# Fitting a helical minibinder to a staphylococcal DUF1381 protein

How can a small protein cover a surface that is oily in one place and polar just beside it? The target here, a DUF1381 domain-containing protein from Staphylococcus, presents a helix bearing leucine, methionine and phenylalanine next to strands and loops with charged side chains and backbone polar groups. Burying hydrocarbon is generally favorable, but a polar group that loses its water needs a new partner.

The target sequence: MLERKEQSFYLVEVDKETGKEYPMQKVYNGSAFSRTTSTFNAYKFDTSEKAKSACQLQNNMNEMFGETSIVYYAEENITRTLFNETGENIDNDTTESTSTQ

The starting minibinder, 73 residues long: SAALERELFERAKVLAKRYITFMFSLDGIDVEQAQQQQQQGKSSSASEVVALYERRLERKIAYMFSRIRRFLQ

The predicted pose of the binder on its target:
């Protein structure tokens, strides 16, 4: 089923020297987070609490090993609207219409 | 300041353990359970991967602290 609204969370690592932003992926079981170039490839957390925890742990590890990057967590909200071939929005149903007087 | 270095080393090991536990939990792997199974002779692919990753992090920590000790001298 196509979800009309989706919320996901992922990590973004920012290189302090270049300012470039990299979504972070997790390639295989047990792997650390690593940079990717697409948010599509980013490891998705289902709660902000998990993303926040991952963000804190990754920054603690980066600091310990002298890395110059800073990690943030992102909230992504997607809204999808379907239209028929005549441009009518099929996501709206008539139940939101009121019987007018 | 050998005591301070020892304290920092132990804190690094605690952080690494938390990181490993969290990373494997994202894949549905309970690190403590995998380690208990290995100690009971019930080795699995998951317990082997956990042990490998733990060893890699321990080596990185040891290397890092050997370099820090040199800079402090």
């Amino acid at each position: 089923m196509l979800e009309r609204k989706e919320q996901s969370f992922y990590l973004v690592e920012v290189d302090k020297e270049t300012g470039k932003e990299y979504p972070m992926q997790k390639v295989y079981n047990g792997s650390a987070f690593s940079r990717t170039t697409s948010t599509f490839n980013a490891y998705k957390f289902d709660t902000s609490e998990k993303a926040k925890s991952a963000c804190q742990l990754q920054n603690n590890m980066n600091e310990m090993f002298g890395e110059t990057s800073i990690v943030y967590y992102a909230e992504e909200n997607i809204t999808r609207t379907l239209f028929n071939e005549t441009g009518e929005n099929i996501d709206n149903d008539t139940t939101e219409s009121t019987s007018t007087q | 300041s050998a005591a301070l270095e020892r304290e920092l080393f132990e804190r690094a090991k605690v952080l690494a353990k938390r990181y490993i536990t969290f990373m494997f939990s994202l894949d549905g792997i309970d690190v403590e359970q995998a380690q208990q199974q290995q100690q009971q002779g019930k080795s699995s692919s998951a317990s082997e991967v956990v042990a490998l990753y733990e060893r890699r992090l321990e080596r990185k920590i040891a290397y890092m602290f050997s370099r820090i000790r040199r800079f402090l001298q």

All structures and outcomes described here are computed predictions, and none comes from an experiment.

The starting binder meets the target with helices 1 and 3. Each candidate is made from the baseline, the best design so far, and replaces it only by ranking higher. Changes are always to the binder, and the target's residues are identified as such.

## F24S + D27P

Both positions lie in helix 1. Phe24 rests against target Gly30, while Asp27 forms a salt bridge with target Lys26, touches target Asn29 and hydrogen-bonds to the backbone of target Gly30.

The candidate ranks far lower, and no reliable binding arrangement is predicted. Proline may distort the helix as it removes the charge pair, and serine offers little packing surface, but their effects cannot be separated.

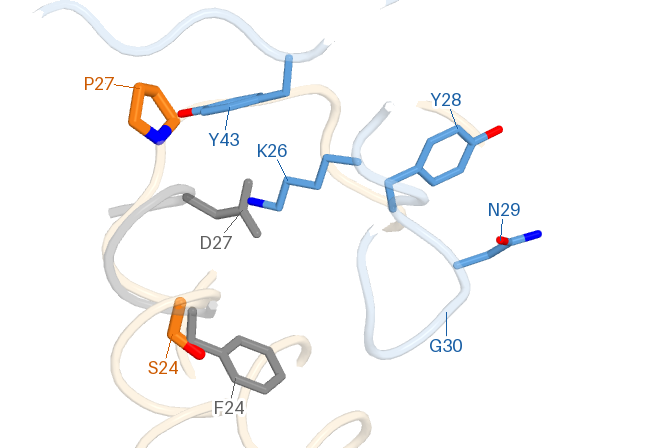
D27P and F24S near target Lys26, Asn29 and Gly30, with old side chains gray, new ones orange and target residues blue. Dashes in these pictures mark polar contacts in a single prediction; the description keeps to bonds found in a majority of the models.

## R18W + F22Q + L26F

Along helix 1, Arg18 touches target Leu57, and Phe22 covers target Ser53, Ala54 and Leu57. Leu26 lies against target Tyr43 and Phe45, with a backbone hydrogen bond to that tyrosine.

This combination falls far below the baseline, and its placement on the target is uncertain. Polar glutamine may suit the largely nonpolar patch poorly, or the added rings may crowd their neighbors.

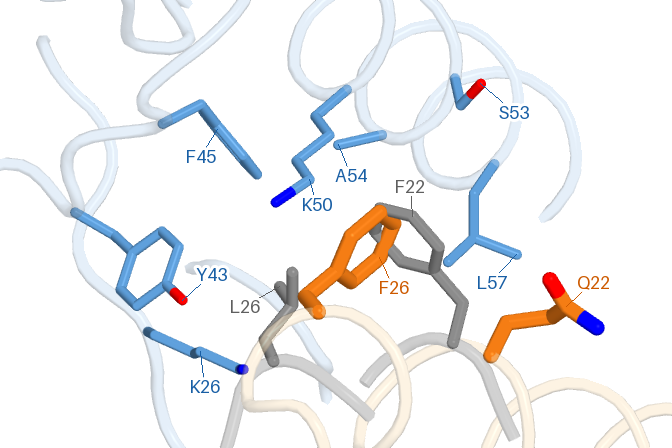
L26F and F22Q beside target Tyr43, Phe45, Ala54 and Leu57.

## R59A + K60R

In helix 3, Arg59 has no consistent partner on the target, and Lys60 leans on target Phe65.

The pair ranks far higher and becomes the baseline. Ala59 stays out of contact, and Arg60 only grazes target Ser31, Ala32 and Met61. Elsewhere, Met23 reaches target Ser31, and Arg56 meets target Asn29 and hydrogen-bonds to its backbone, while some contacts lapse, including Leu26's hydrogen bond. The benefit may come from a resettling of the interface, and neither change can be credited alone.

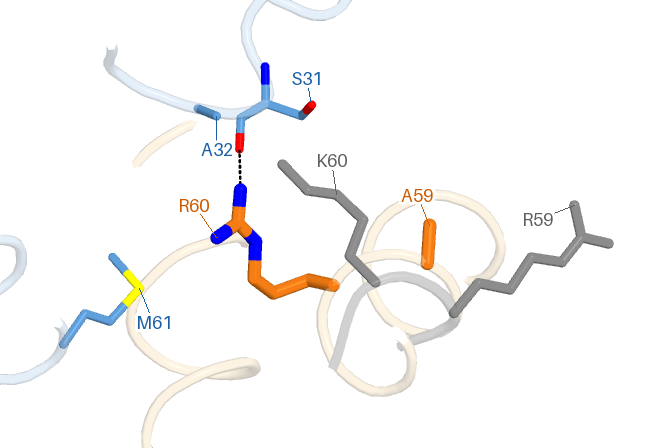
K60R and R59A with target Ser31, Ala32 and Met61, the old binder overlaid on the new pose.

## R11Q + R70A + F71R

Arg11 in helix 1 brushes target Met64. In helix 3, Arg70 makes no lasting contact, while Phe71 sits against target Phe65 and Gly66.

The result ranks lower. None of the new side chains holds on to the target, the binder shifts, and Arg56 leaves target Asn29. Losing the ring at position 71 could loosen this end of the helix.

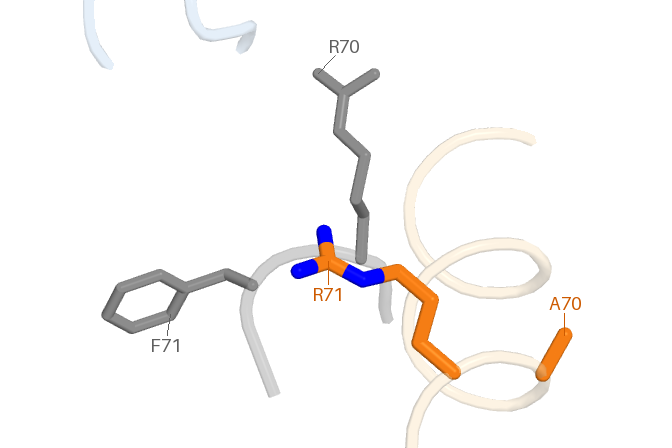
F71R and R70A, with the old binder overlaid on the new pose.

## F71R

Here the only change replaces Phe71, the ring against target Phe65 and Gly66.

It ranks lower on its own too. Arg71 finds no stable partner and the binder moves, costing Tyr19 a hydrogen bond to the backbone of target Phe33. In this baseline, the ring probably helps keep the binder seated.

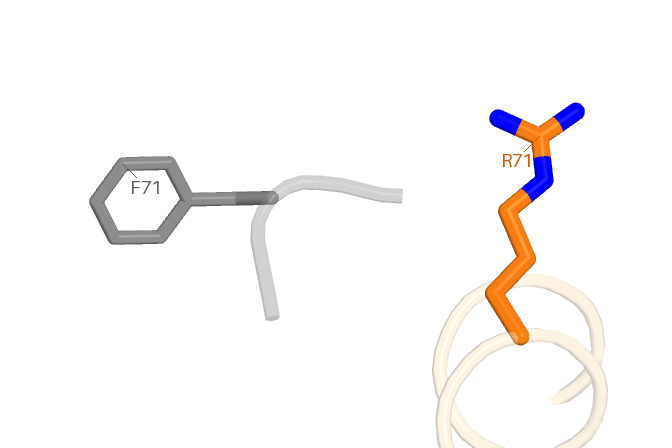
F71R, with the old binder superimposed on the new pose.

## L15G + D27Q + R67W

In helix 1, Leu15 nestles among target Asn60, Met61 and Met64, and Asp27 pairs with target Lys26. Arg67 in helix 3 lies along target Phe65 and forms a salt bridge with target Glu67.

The candidate ranks far lower, without a dependable predicted complex. Removing both salt bridges while putting flexible glycine in a packed helical position offers several plausible causes.

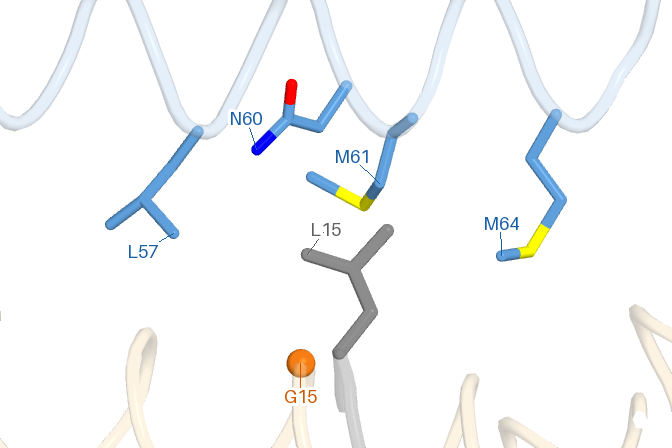
L15G near target Leu57, Asn60, Met61 and Met64, the variant overlaid on the earlier pose.

## R11Q + R56F + F71R

Arg11 lightly touches target Met64. In helix 3, Arg56 contacts target Asn29 and hydrogen-bonds to its backbone, and Phe71 meets target Phe65 and Gly66.

This set ranks higher, and all three changes are carried forward. Gln11 still skims target Met64, and Phe56 lies against target Asn29 and Ser31. Arg71 now rests on target Phe65 and Gly66 and hydrogen-bonds to the backbone of target Met64, a sensible role where a helix ends and leaves carbonyls exposed. Since F71R alone ranks lower, its value seems to depend on its companions. Phe56 may help position helix 3, though no candidate isolates that change.

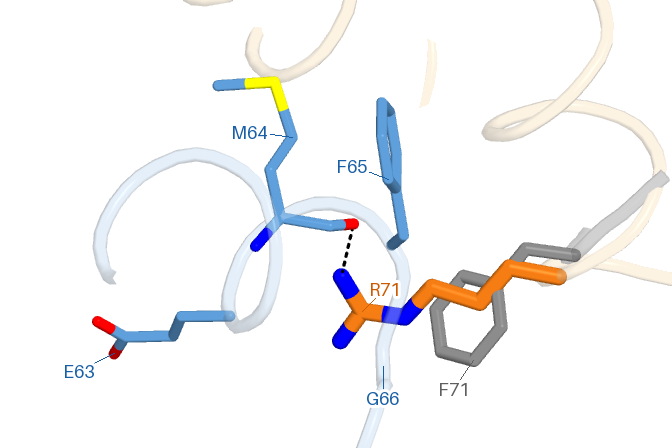
F71R beside target Glu63, Met64, Phe65 and Gly66.

## Q39R

Gln39 sits in helix 2 and has no regular contact with the target.

Arginine here ranks far lower. It makes no regular contact either, yet the binder shifts and Tyr19 loses target Ala32 and Phe33. The contacts do not explain how the change causes this.

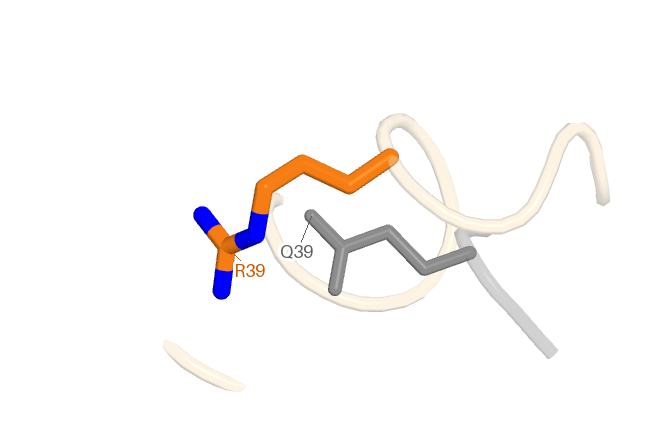
Q39R, with the old binder overlaid on the new pose.

## R71L

Arg71, near the end of helix 3, touches target Phe65 and Gly66 and hydrogen-bonds to the backbone of target Met64.

The ranking drops far below the baseline. Leu71 fails to engage the target, Phe56 loses its loop contacts, and Tyr63 parts from target Phe65. Leucine probably lacks what the other residues offer here: arginine's reach and hydrogen bonding, or phenylalanine's flat face.

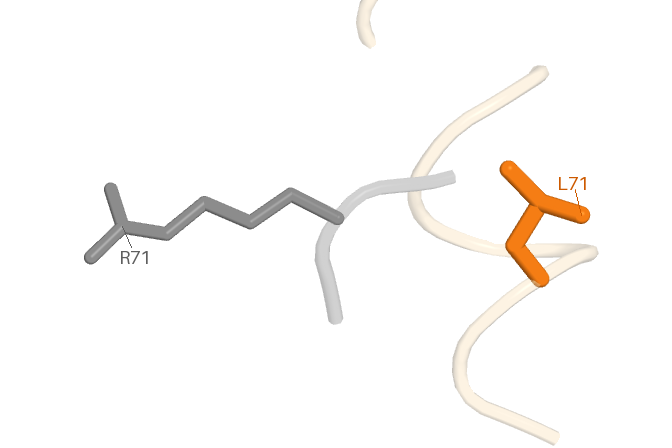
R71L, with the old binder placed on the new pose.

## M23R + F56G + M64I

Met23 in helix 1 fits against target Lys26, Ser31, Ala32 and Phe33. In helix 3, Phe56 meets target Asn29 and Ser31, and the binder's Met64 touches target Met61 and Phe65.

Together these changes rank far lower and leave the binding geometry unresolved. Arginine could repel target Lys26, glycine removes a packing surface, and branched isoleucine may fit less readily than methionine. Any of these might contribute.

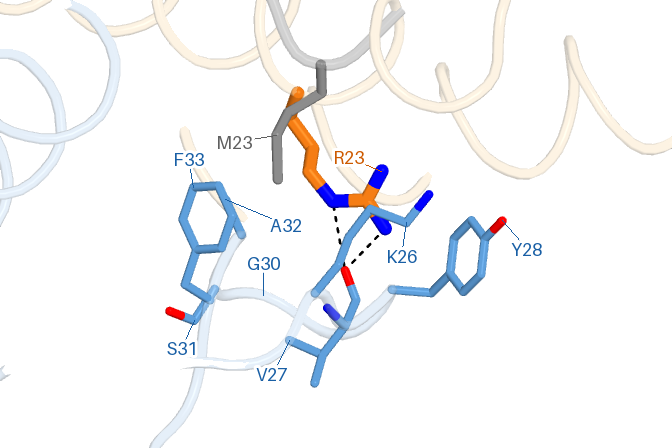
M23R among target Lys26, Ser31, Ala32 and Phe33.

## R67L

Arg67 in helix 3 combines packing against target Phe65 with a salt bridge to target Glu67.

Leucine ranks lower. It keeps the contact with target Phe65 but cannot pair with a charge, and Tyr19, Phe56 and Tyr63 also lose contacts. The charged tip of arginine therefore appears useful here.

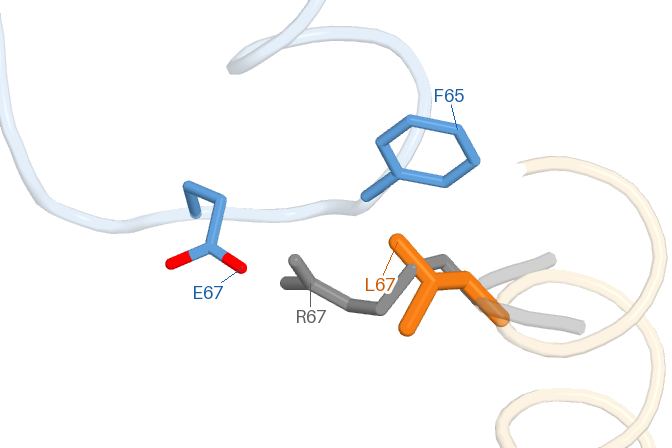
R67L next to target Phe65 and Glu67.

## A12M + R18K + F22L

On helix 1, Ala12 just reaches target Met64, Arg18 touches target Leu57, and Phe22 spans target Phe45, Ser53, Ala54 and Leu57.

This candidate ranks far lower. Met12 packs against target Met64 and Lys18 retains target Leu57, but Leu22 reaches only target Ala54 and Leu57. Phe56 and Tyr63 lose contacts too. Reduced coverage at position 22 is a plausible cause, though it is not tested alone.

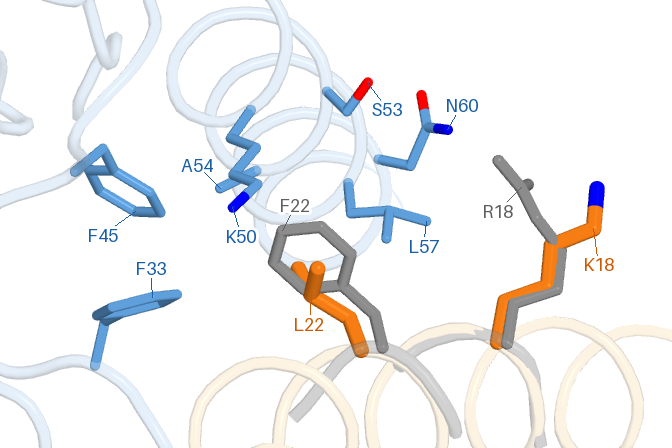
F22L and R18K with target Phe45, Ser53, Ala54 and Leu57.

## F22L + M23Y

Phe22 bridges target Phe45 and the target helix, while its neighbor Met23 contacts target Lys26, Ser31, Ala32 and Phe33.

The pair comes out far lower. Tyr23 keeps methionine's partners and adds a hydrogen bond to the backbone of target Gly30, but Leu22 again misses target Phe45 and Ser53. That recurring loss suggests the ring at position 22 matters, although tyrosine's bulk may carry its own cost.

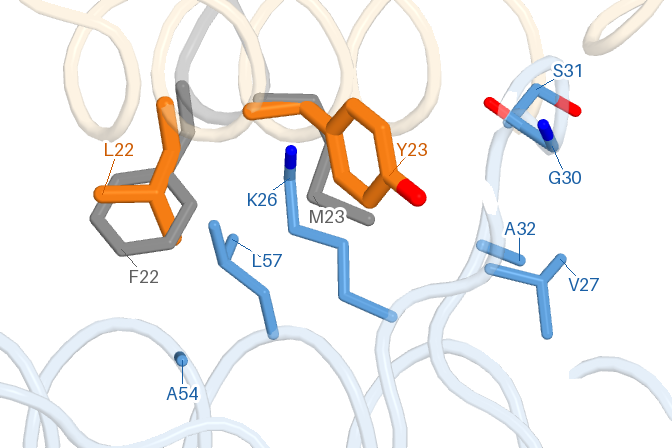
M23Y and F22L near target Lys26, Gly30, Ala32, Ala54 and Leu57.

## Y19I

Tyr19 in helix 1 sits among target Ala32, Phe33 and Met61. It hydrogen-bonds to target Gln58 and to the backbone of target Phe33.

With isoleucine, the design ranks far lower. Ile19 still touches target Ala32 and Met61 but forms neither hydrogen bond, and new contacts between the binder and target Tyr28 do not compensate. Tyrosine likely suits this spot because its ring covers nonpolar surface while its hydroxyl satisfies polar groups.

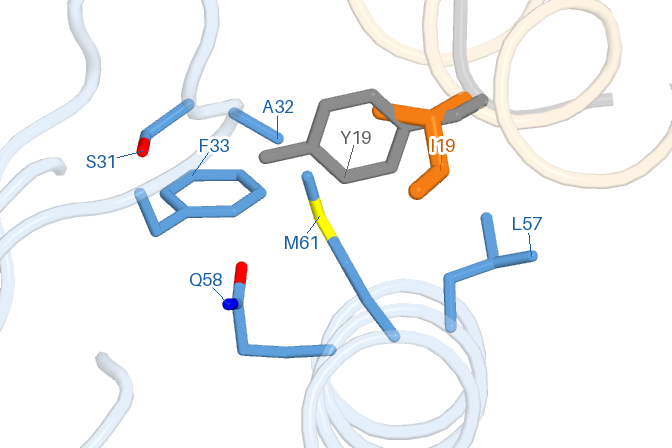
Y19I among target Ala32, Phe33, Gln58 and Met61.

## L15N + L26F

Both leucines belong to helix 1. Leu15 contacts target Asn60, Met61 and Met64, and Leu26 contacts target Tyr43 and Phe45.

The candidate ranks far lower, and no trustworthy placement emerges. Asparagine is probably a poor partner for the methionines, and phenylalanine may be too large at position 26. Each position is only ever changed alongside others, so the cause remains open.

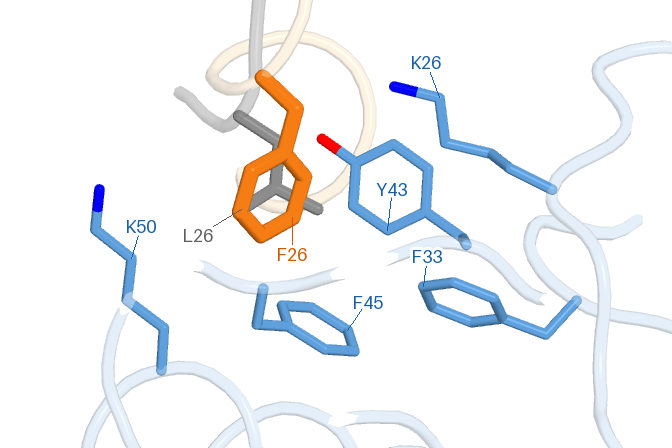
L26F near target Lys26, Phe33, Tyr43 and Phe45.

## M64Y

The binder's Met64, in helix 3, lies against target Met61 and Phe65.

Tyrosine ranks far lower despite keeping the same partners. Nearby, Tyr63 loses target Phe65 and Ile68 loses target Met64. A rigid ring may hold the helices apart where flexible methionine lets them settle together.

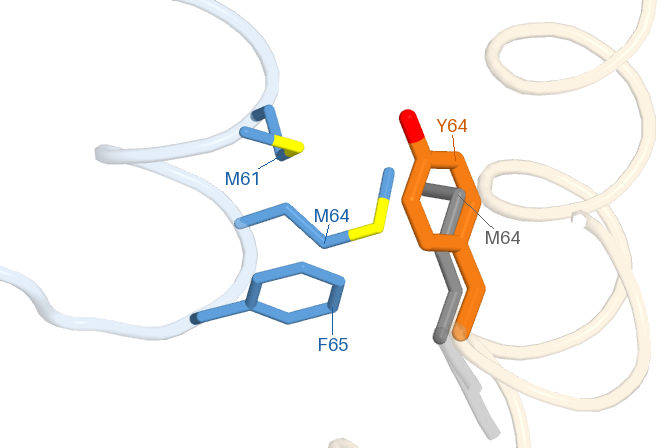
M64Y facing target Met61, Met64 and Phe65.

## E5K

Glu5, early in helix 1, has no persistent contact with the target.

The charge reversal ranks higher and is kept. Lys5 also stays off the target, but Ala12 now packs against target Met64 and Tyr19 against target Gln58. An indirect electrostatic effect is possible, though the contacts do not establish a cause.

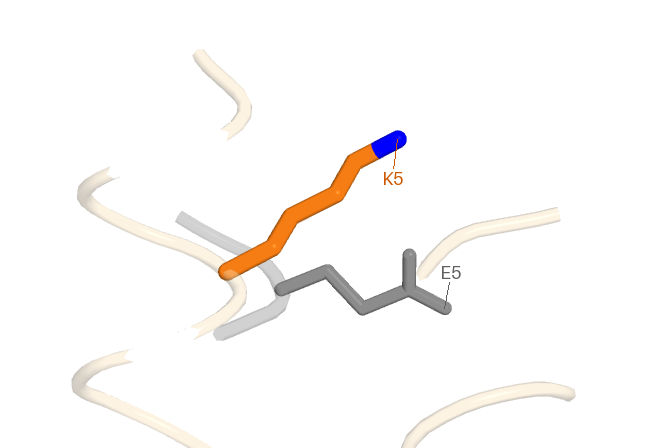
E5K on the binder.

## The resulting design

The best design carries E5K + R11Q + R56F + R59A + K60R + F71R. It ranks far higher than the start, and its interface is predicted with confidence.

Its sequence: SAALKRELFEQAKVLAKRYITFMFSLDGIDVEQAQQQQQQGKSSSASEVVALYERFLEARIAYMFSRIRRRLQ

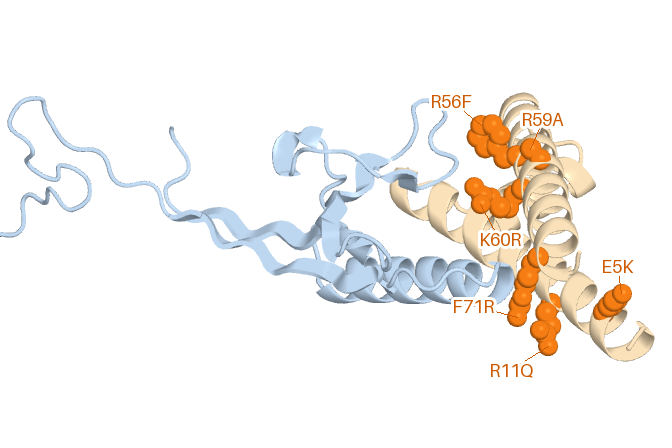
The whole final complex, with the target pale blue, the binder pale orange and side chains that differ from the start as orange spheres.

## What the predictions favor

On helix 1, the predictions favor tyrosine at position 19, where a ring and a hydroxyl together engage target Phe33 and Gln58. Around it they favor nonpolar side chains of fitting shape: Leu15 against the target's methionines, aromatic Phe22 between target Phe45 and Leu57, flexible Met23 by target Ala32, and Leu26 against target Tyr43 and Phe45. Acidic Asp27 complements target Lys26. Of these, only Tyr19 is tested by a single change.

On helix 3, they favor a pliable methionine at position 64, an arginine at 67 to pair with target Glu67, and an arginine at 71 to reach the target backbone, the last only in company with Gln11 and Phe56. Phe56 rests on target Ser31, while Tyr63 and Ile68 cover target Phe65 and Met64.

The predictions argue against replacing side chains that both pack and make polar bonds with purely aliphatic ones, and against a bulky ring at position 64. Combinations that put proline, glycine or polar residues in these helices' core contacts also fare poorly. Even positions off the interface, such as 5 and 39, can move the ranking either way, so each change is best judged by its modelled effect on the whole interface.